The target is a VOC domain-containing protein from Sphingomonadaceae, of which this sequence may be a single domain: MDGSAGAFGPLFQIGYVTRNIQFGLATLDGMGATRIDLLEDYRDTDGNPVMIRALSHLMLGDIEIELIEPRPDWPSVYLDALPDRSDQIALHHLGYRQPDVKAWEEVRERALASGLSIAMEGATPRARFAYLDTCDSVGHFTEIVFREESASV

The starting design is a 90-residue minibinder: EKDIKLDLDQISDDRDLLLFLANIAAALIQAIEANGGESKTVEVDLEGFSEFADDDDDEDPFWLTVYDKDGNKWELTIDSNGKLTIEKKN

Computed backbone of the complex, before any changes:
Amino acid sequence: MDGSAGAFGPLFQIGYVTRNIQFGLATLDGMGATRIDLLEDYRDTDGNPVMIRALSHLMLGDIEIELIEPRPDWPSVYLDALPDRSDQIALHHLGYRQPDVKAWEEVRERALASGLSIAMEGATPRARFAYLDTCDSVGHFTEIVFREESASV
Amino acid sequence: EKDIKLDLDQISDDRDLLLFLANIAAALIQAIEANGGESKTVEVDLEGFSEFADDDDDEDPFWLTVYDKDGNKWELTIDSNGKLTIEKKN
Repeated sequence: MDGSAGAFGPLFQIGYVTRNIQFGLATLDGMGATRIDLLEDYRDTDGNPVMIRALSHLMLGDIEIELIEPRPDWPSVYLDALPDRSDQIALHHLGYRQPDVKAWEEVRERALASGLSIAMEGATPRARFAYLDTCDSVGHFTEIVFREESASV
Repeated sequence: EKDIKLDLDQISDDRDLLLFLANIAAALIQAIEANGGESKTVEVDLEGFSEFADDDDDEDPFWLTVYDKDGNKWELTIDSNGKLTIEKKN
């Protein structure tokens, strides 16, 4: 996959996983990252399961950081990379942006033809994503993303 | 009411919404399989969901495909009313 120069578009996101989002936030703050948002302990009194206990986006220079605290007892694509200790963060994925739906579909089809699996994928009218399972070859997922560049807000 | 409630005011990007929904789907798949089922429908209170939806789209505006550890294909769709359906396709 790394040999498909240009087909991936620019790297735009680095995804990390942790058992303790507050430790991850403190670590990234110490590296100079600026927090954009934080969703933490989403729940109501109904007790419905939420696989991601906490999620935050930060900027480190021009790169977006996605910091994810999954619940370790719920299956997800985030668990294999989850570090053993609560005072760690670990790399989960690198995210690349494709310029349009056709380019995104081409990369997706090429990945499948090369024998890669897709762990998750989805679409809305304005966006598409897929996690390509490149873990055996490069140690993390490769995410491909199309996102319509609409007006802000 | 036993809705999953999410604060989506901080999620301004369709891709991030899809990612979060994919993780909900994975948890639902585990629960469905533990009970011997192959599908489930839940109501999801996706506050701010209309900001991501295209009102002119008559098809299900959101879809996800995930694969479990055995390679089975599961499809999640959300209709315009916030009705989430997840179904094993194999």

The site consists of target strands and their adjoining loops, including the stretch from M120 to F129, the acidic pair E66 and E143, and the loop from Y42 to M51. The binder presents its first helix, its second strand and several loops to this surface. All structures and binding effects described here are computed, not measured. Mutated positions always belong to the binder.

## Positions 10 and 63

The first variant combines Q to Y at position 10 with W to I at position 63. Binder Q10, in a loop, grazes target L38 and L39, while W63, in the second strand, packs against target E121, G122 and A123 and shares a backbone hydrogen bond with A123. The variant is predicted to behave as a compromised binder. No reliable pose emerges, so the cause is unclear, although isoleucine would cover less of the target strand.

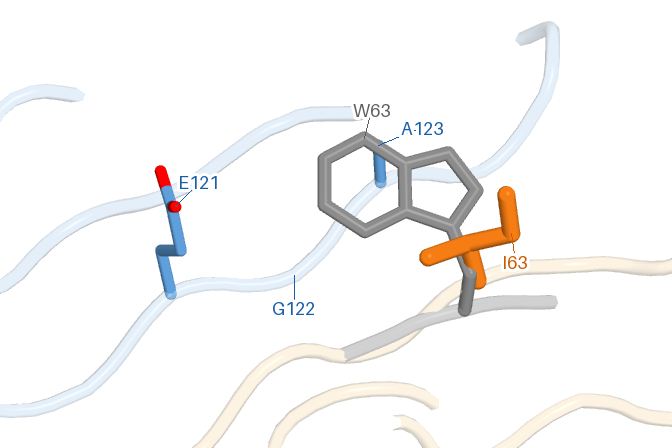
W to I at position 63 beside target E121, G122 and A123, with the old side chain gray, the new one orange and target residues blue. Each close-up shows one of several predicted models, with close polar atoms joined by dashes; the text counts only contacts that most of the models share.

## Position 23

The mutation is N to S at position 23, where the helix rests against target I52. The modelled interaction benefits, and this becomes the best design so far. Serine packs against target V50 and M51 and hydrogen-bonds to the I52 backbone, suggesting that a smaller polar residue fits closer to this loop.

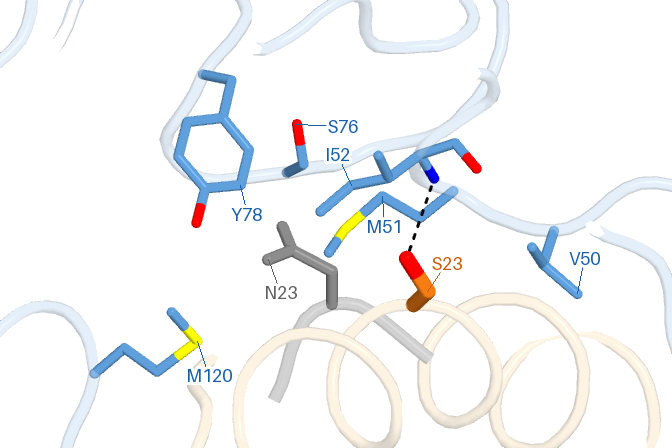
N to S at position 23, near target V50, M51 and I52.

## Position 5

K to L at position 5 replaces a loop residue lying against target T45. Bearing this substitution, the binder is expected to bind with about unchanged strength, and the mutation is not kept. Leucine holds T45 through backbone hydrogen bonding, which probably depends little on the side chain.

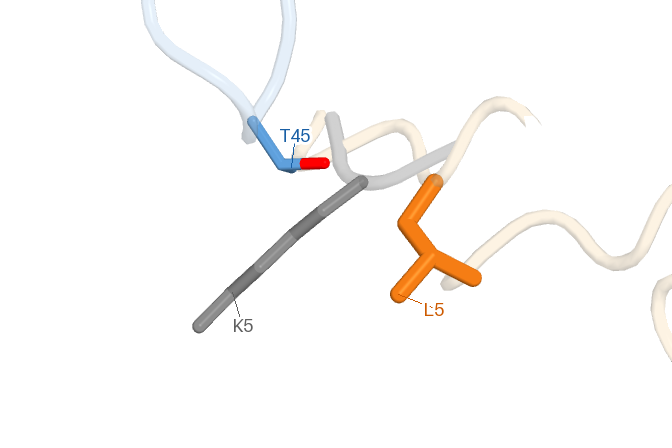
K to L at position 5 beside target T45, with the old binder overlaid on the new pose.

## Positions 10 and 26

Q to I at position 10 accompanies A to G at position 26. The glutamine touches target L39, and the helical alanine touches target W74. The variant behaves as a poorer binder in the prediction. Isoleucine moves to target Y42, glycine scarcely reaches W74, and binder S23 loses its hydrogen bond. Glycine may cost both packing and helix stability, but either mutation could be responsible.

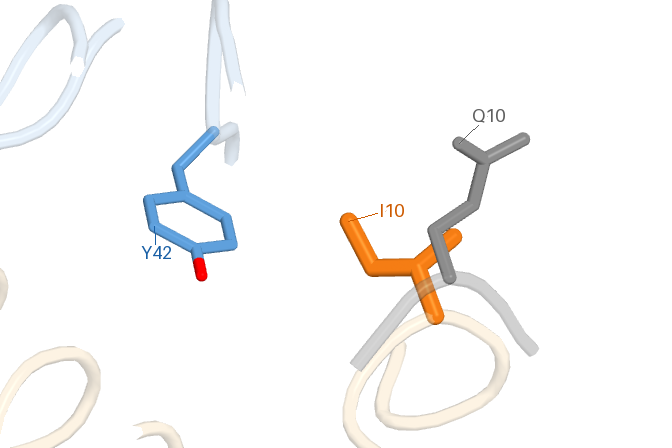
Q to I at position 10 beside target Y42, with the old binder overlaid on the new pose.

## Position 15

R to K at position 15 alters a helix residue that forms salt bridges with target E66 and E143, packs against F129 and hydrogen-bonds to Y131. The computed interaction is essentially unaffected, and arginine stays. Lysine preserves both salt bridges and the Y131 bond, so either positive side chain appears to serve.

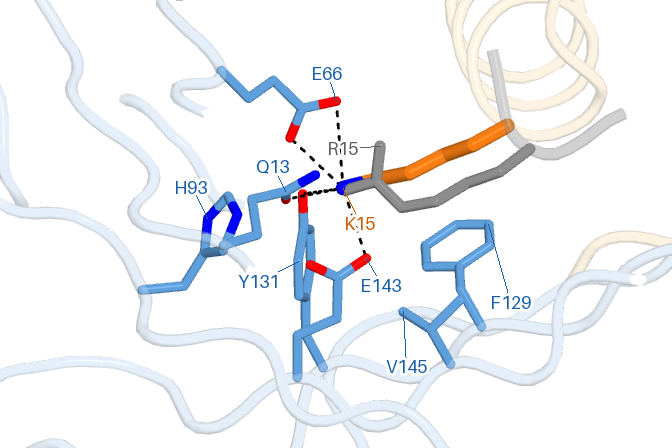
R to K at position 15, among target Q13, E66, Y131 and E143.

## Positions 15 and 51

R to K at position 15 now comes with E to K at position 51. The arginine bridges target E66 and E143, whereas the loop glutamate has no stable partner. Bearing both substitutions, the binder is predicted to bind more strongly, and both are carried forward. Binder K15 keeps the salt bridges, and K51 makes a backbone hydrogen bond with target R126. Since the position 15 mutation was neutral alone, the gain probably comes from position 51 or the combination.

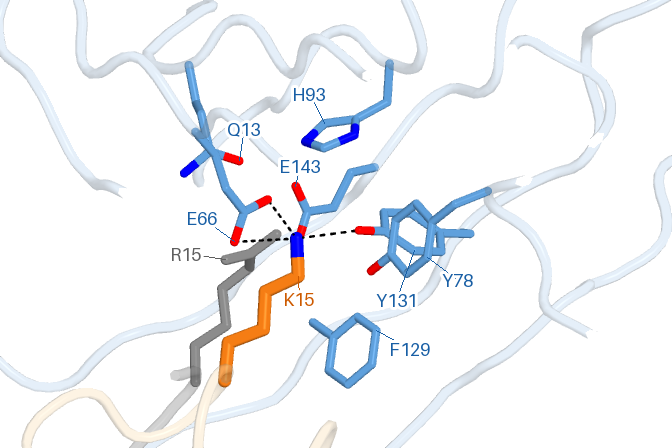
R to K at position 15, with target E66, F129, Y131 and E143.

## Positions 20 and 27

This variant makes two helix mutations, F to W at position 20 and A to K at position 27. The phenylalanine packs against target Y42 and V50, and the alanine lacks a lasting contact. The variant is modelled as equivalent to the best design so far and is set aside. Tryptophan trades target V50 for D44, while lysine forms a salt bridge with D44 and lies against W74. The effects may be small or may cancel.

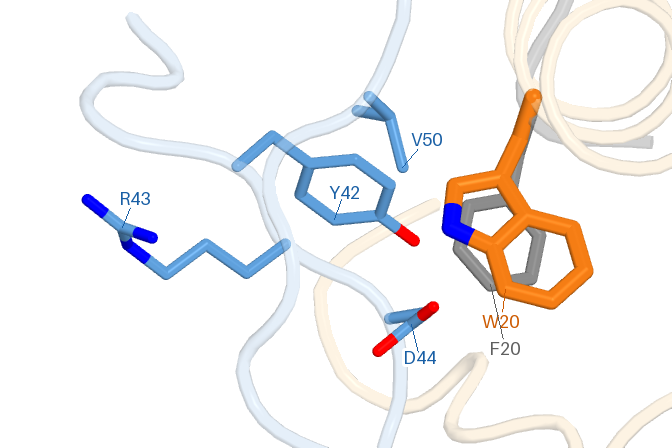
F to W at position 20, near target Y42, D44 and V50.

## Positions 15 and 61

K to E at position 15 is paired with P to Y at position 61. The lysine bridges target E66 and E143, and the loop proline brushes target A123 and T124. The predicted interaction suffers. Glutamate loses both bridges and sits near target E64, despite finding a partner in R147, while tyrosine remains peripheral. Charge reversal in an acidic pocket is a plausible cause, though it is not tested alone.

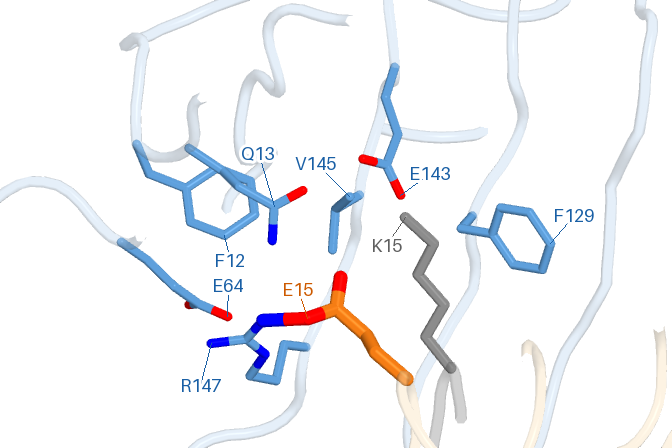
K to E at position 15, among target E64, E143 and R147.

## Positions 52 and 64

F to G at position 52 joins L to Y at position 64. The loop phenylalanine only skims target P125 and R126, as the strand leucine does target M120 to G122. Bearing these substitutions, the binder is expected to bind far less strongly. It has no dependable pose. Either removing a ring or enlarging the strand residue could disturb the binder's own packing.

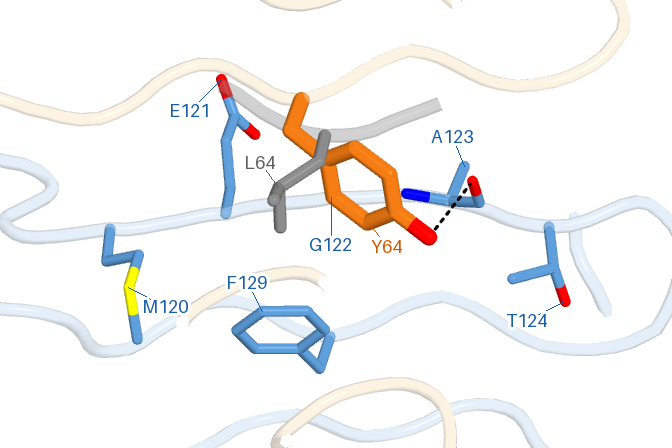
L to Y at position 64, beside target M120 to T124 and F129.

## Positions 52 and 65

F to Y at position 52 is combined with T to N at position 65. The phenylalanine lies at the edge of target P125 and R126, and the threonine pairs its backbone with target E121. The variant is computed to be a weaker binder. Yet tyrosine packs against R126, and asparagine keeps the pairing and adds a hydrogen bond to E121. These contacts do not explain the decline, although asparagine generally suits strands less well than threonine.

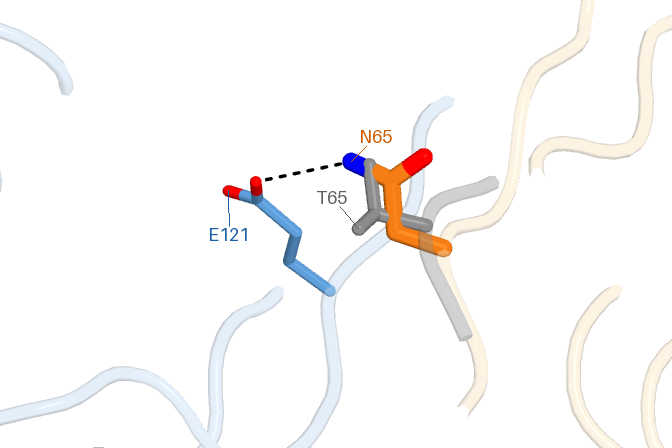
T to N at position 65, beside target E121.

## Position 17

L to Y at position 17 changes a helix residue in marginal contact with target T124. The modelled interaction suffers severely. Tyrosine finds no consistent target partner. So little contact is lost here that the cause may lie within the binder, where a bulkier ring could upset helix packing.

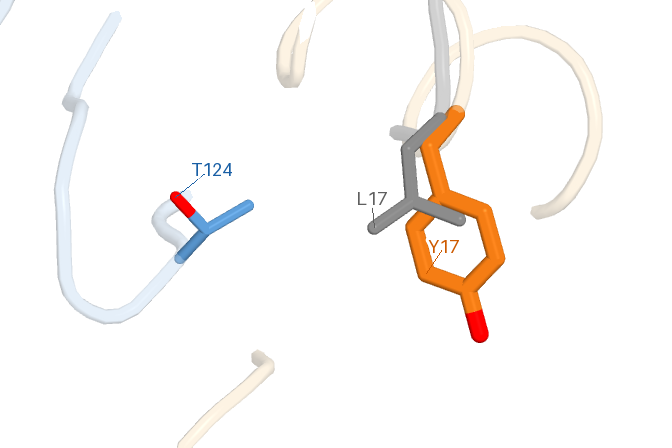
L to Y at position 17, near target T124.

## Position 5

K to S at position 5 shortens the loop residue resting on target T45. With this substitution, predicted binding strength is about the same, and lysine is retained. Serine only grazes target D44 and T45, again suggesting that this side chain contributes little.

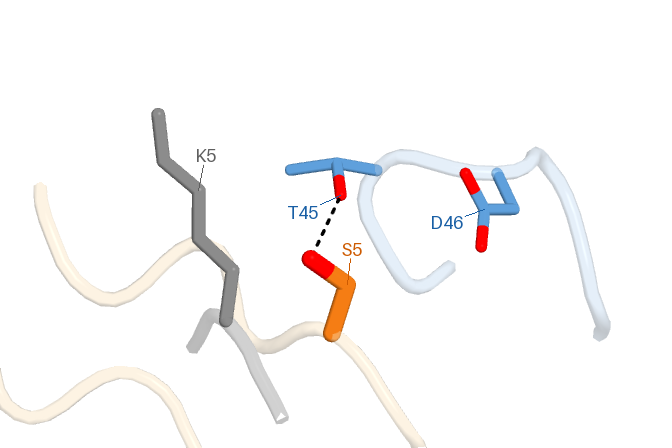
K to S at position 5, near target T45 and D46.

## Position 52

F to E at position 52 puts a charge in place of the ring bordering target P125 and R126. The variant is predicted to behave as a badly compromised binder. Glutamate forms no stable contact, even with R126, and binder K15 loses its packing against target Y131. The phenylalanine may support the binder's shape more than it grips the target.

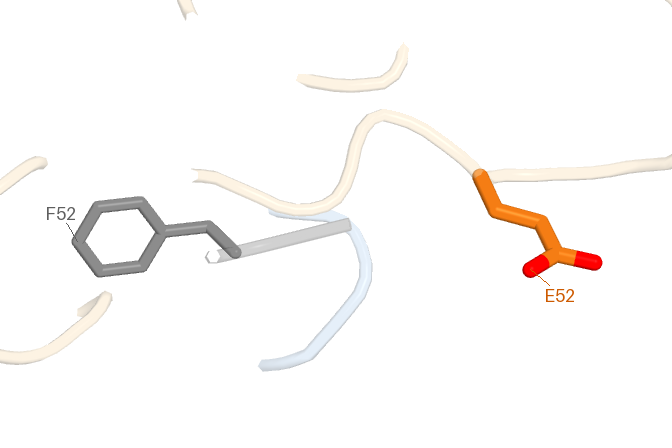
F to E at position 52, with the old binder overlaid on the new pose and no target residue close enough to draw.

## Position 11

I to P at position 11 replaces a loop residue packed against target Y42. The computed interaction deteriorates sharply. Proline loses that contact, and binder K15 detaches from target Y131. Its constrained backbone may reshape the approach to the helix, compounding the loss of hydrophobic packing.

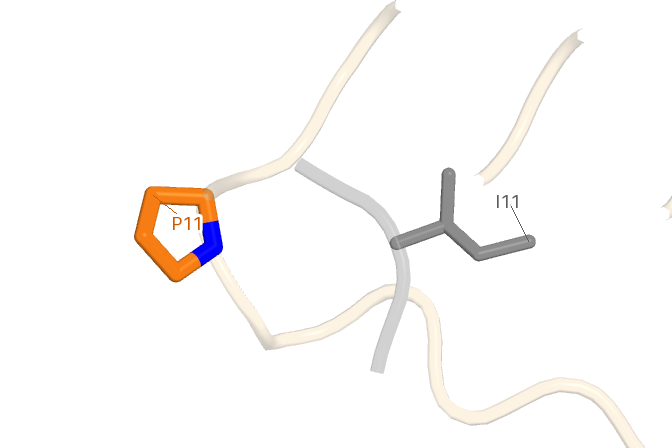
I to P at position 11, with the old binder overlaid on the new pose and no target residue within drawing range.

## Position 52

F to H at position 52 exchanges the ring near target P125 and R126 for a smaller, polar one. Bearing this substitution, the binder is expected to bind much less strongly. Histidine hydrogen-bonds to R126, but binder D14 and K15 lose packing against target A127 and Y131, respectively. Every replacement tried here removes the ring or adds polarity, so a large nonpolar residue seems to be needed.

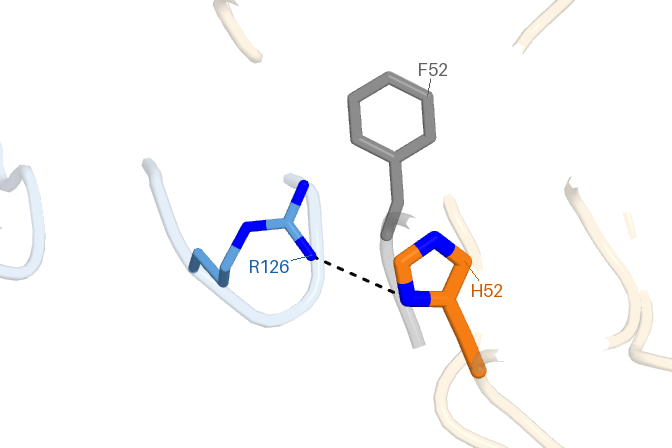
F to H at position 52 beside target R126, with the old binder overlaid on the new pose.

## Positions 27 and 61

A to K at position 27 is paired with P to T at position 61. The alanine has no steady partner, and the proline lightly touches target A123 and T124. The variant is predicted to behave as an improved binder and becomes the best design so far. Lysine bridges to target D44 and packs against W74, binder L19 gains target Y78, and threonine stays peripheral. The lysine made the same contacts alongside W20 without a net gain, so neither mutation can take sole credit.

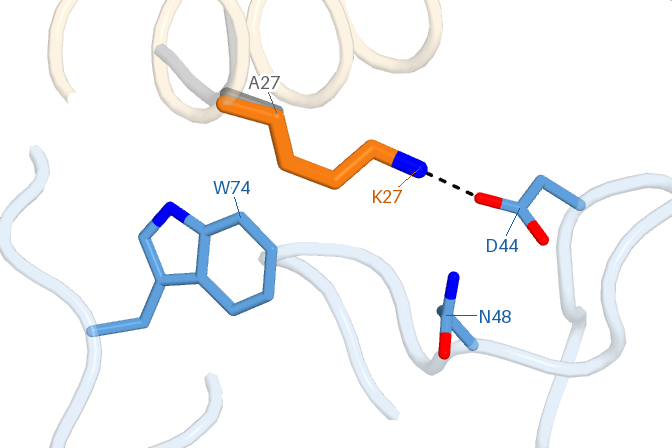
A to K at position 27, near target D44, N48 and W74.

## Position 7

D to N at position 7 neutralizes a loop residue that makes a backbone hydrogen bond with target Y42. The modelled interaction suffers. That bond survives, but binder K27 loses its salt bridge to target D44, and L19 leaves target M51. The effect appears indirect, perhaps through a shift of the loop.

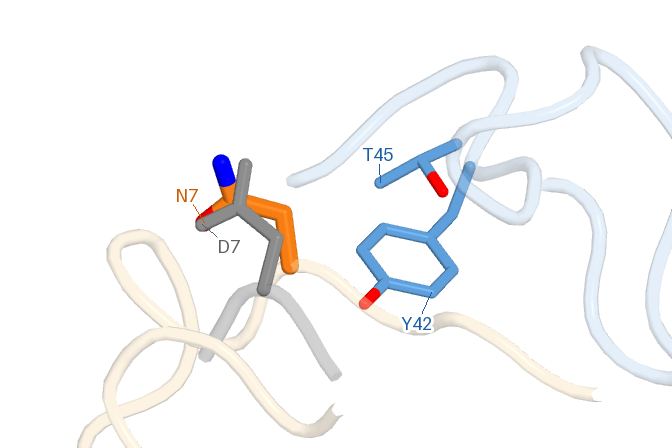
D to N at position 7, near target Y42 and T45.

## Positions 16 and 63

D to L at position 16 accompanies W to E at position 63. The helical aspartate touches target L55 and hydrogen-bonds to H57, though it sits near the like charge of E66. The tryptophan covers target E121 to A123. Bearing both substitutions, the binder is predicted to bind less strongly. Leucine shifts to target L39, giving up the H57 bond, and glutamate keeps only the backbone bond to A123. Either loss could account for the result.

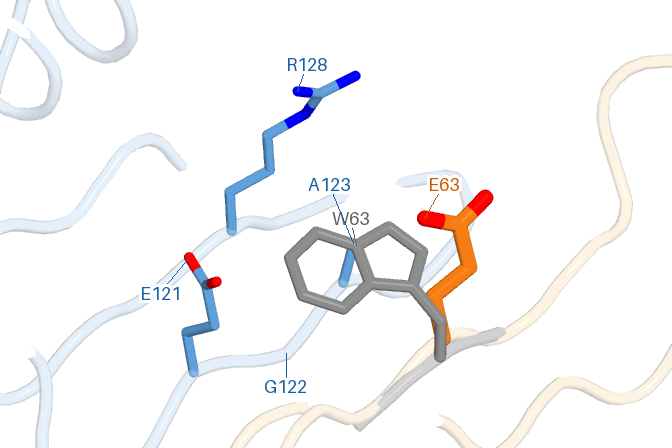
W to E at position 63, beside target E121, G122, A123 and R128.

## What the predictions favor

The best design overall carries five mutations: R to K at position 15, N to S at position 23, A to K at position 27, E to K at position 51 and P to T at position 61. It is predicted to bind far better than the starting design, with a confidently modelled interface.

Its sequence is: EKDIKLDLDQISDDKDLLLFLASIAAKLIQAIEANGGESKTVEVDLEGFSKFADDDDDEDTFWLTVYDKDGNKWELTIDSNGKLTIEKKN

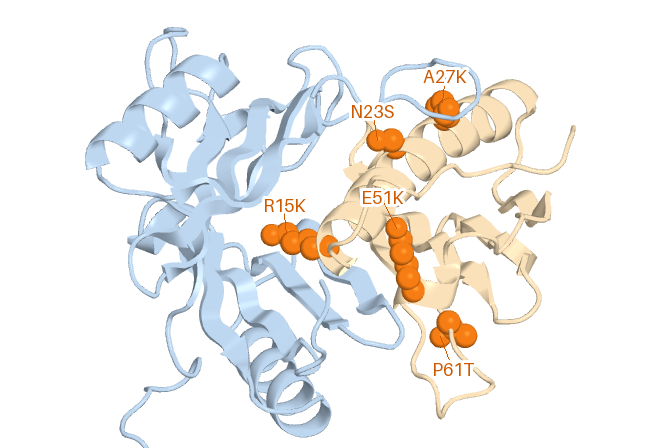
The final complex, with the target pale blue, the binder pale orange and the mutated side chains as orange spheres.

Along the binder's helix, the predictions favor a positive residue at position 15 for target E66 and E143, and a small polar one at position 23 against the target's V50 loop. Binder D14 pairs with target R126, D16 bonds to target H57, and L18, L19 and F20 supply hydrophobic packing. Lysines at positions 27 and 51, reaching target D44 and R126, are favored in the combinations tested. The binder's strand pairs with target E121 and A123 through T65 and W63, and both variants that remove the tryptophan fare worse, though each carries another mutation.

Position 5 tolerates varied side chains, whereas the models favor keeping D7, I11, L17 and F52, the last two despite their slight target contact. They argue against proline at position 11, tyrosine at position 17, polar replacements at position 52 and, less certainly, a negative charge at position 15.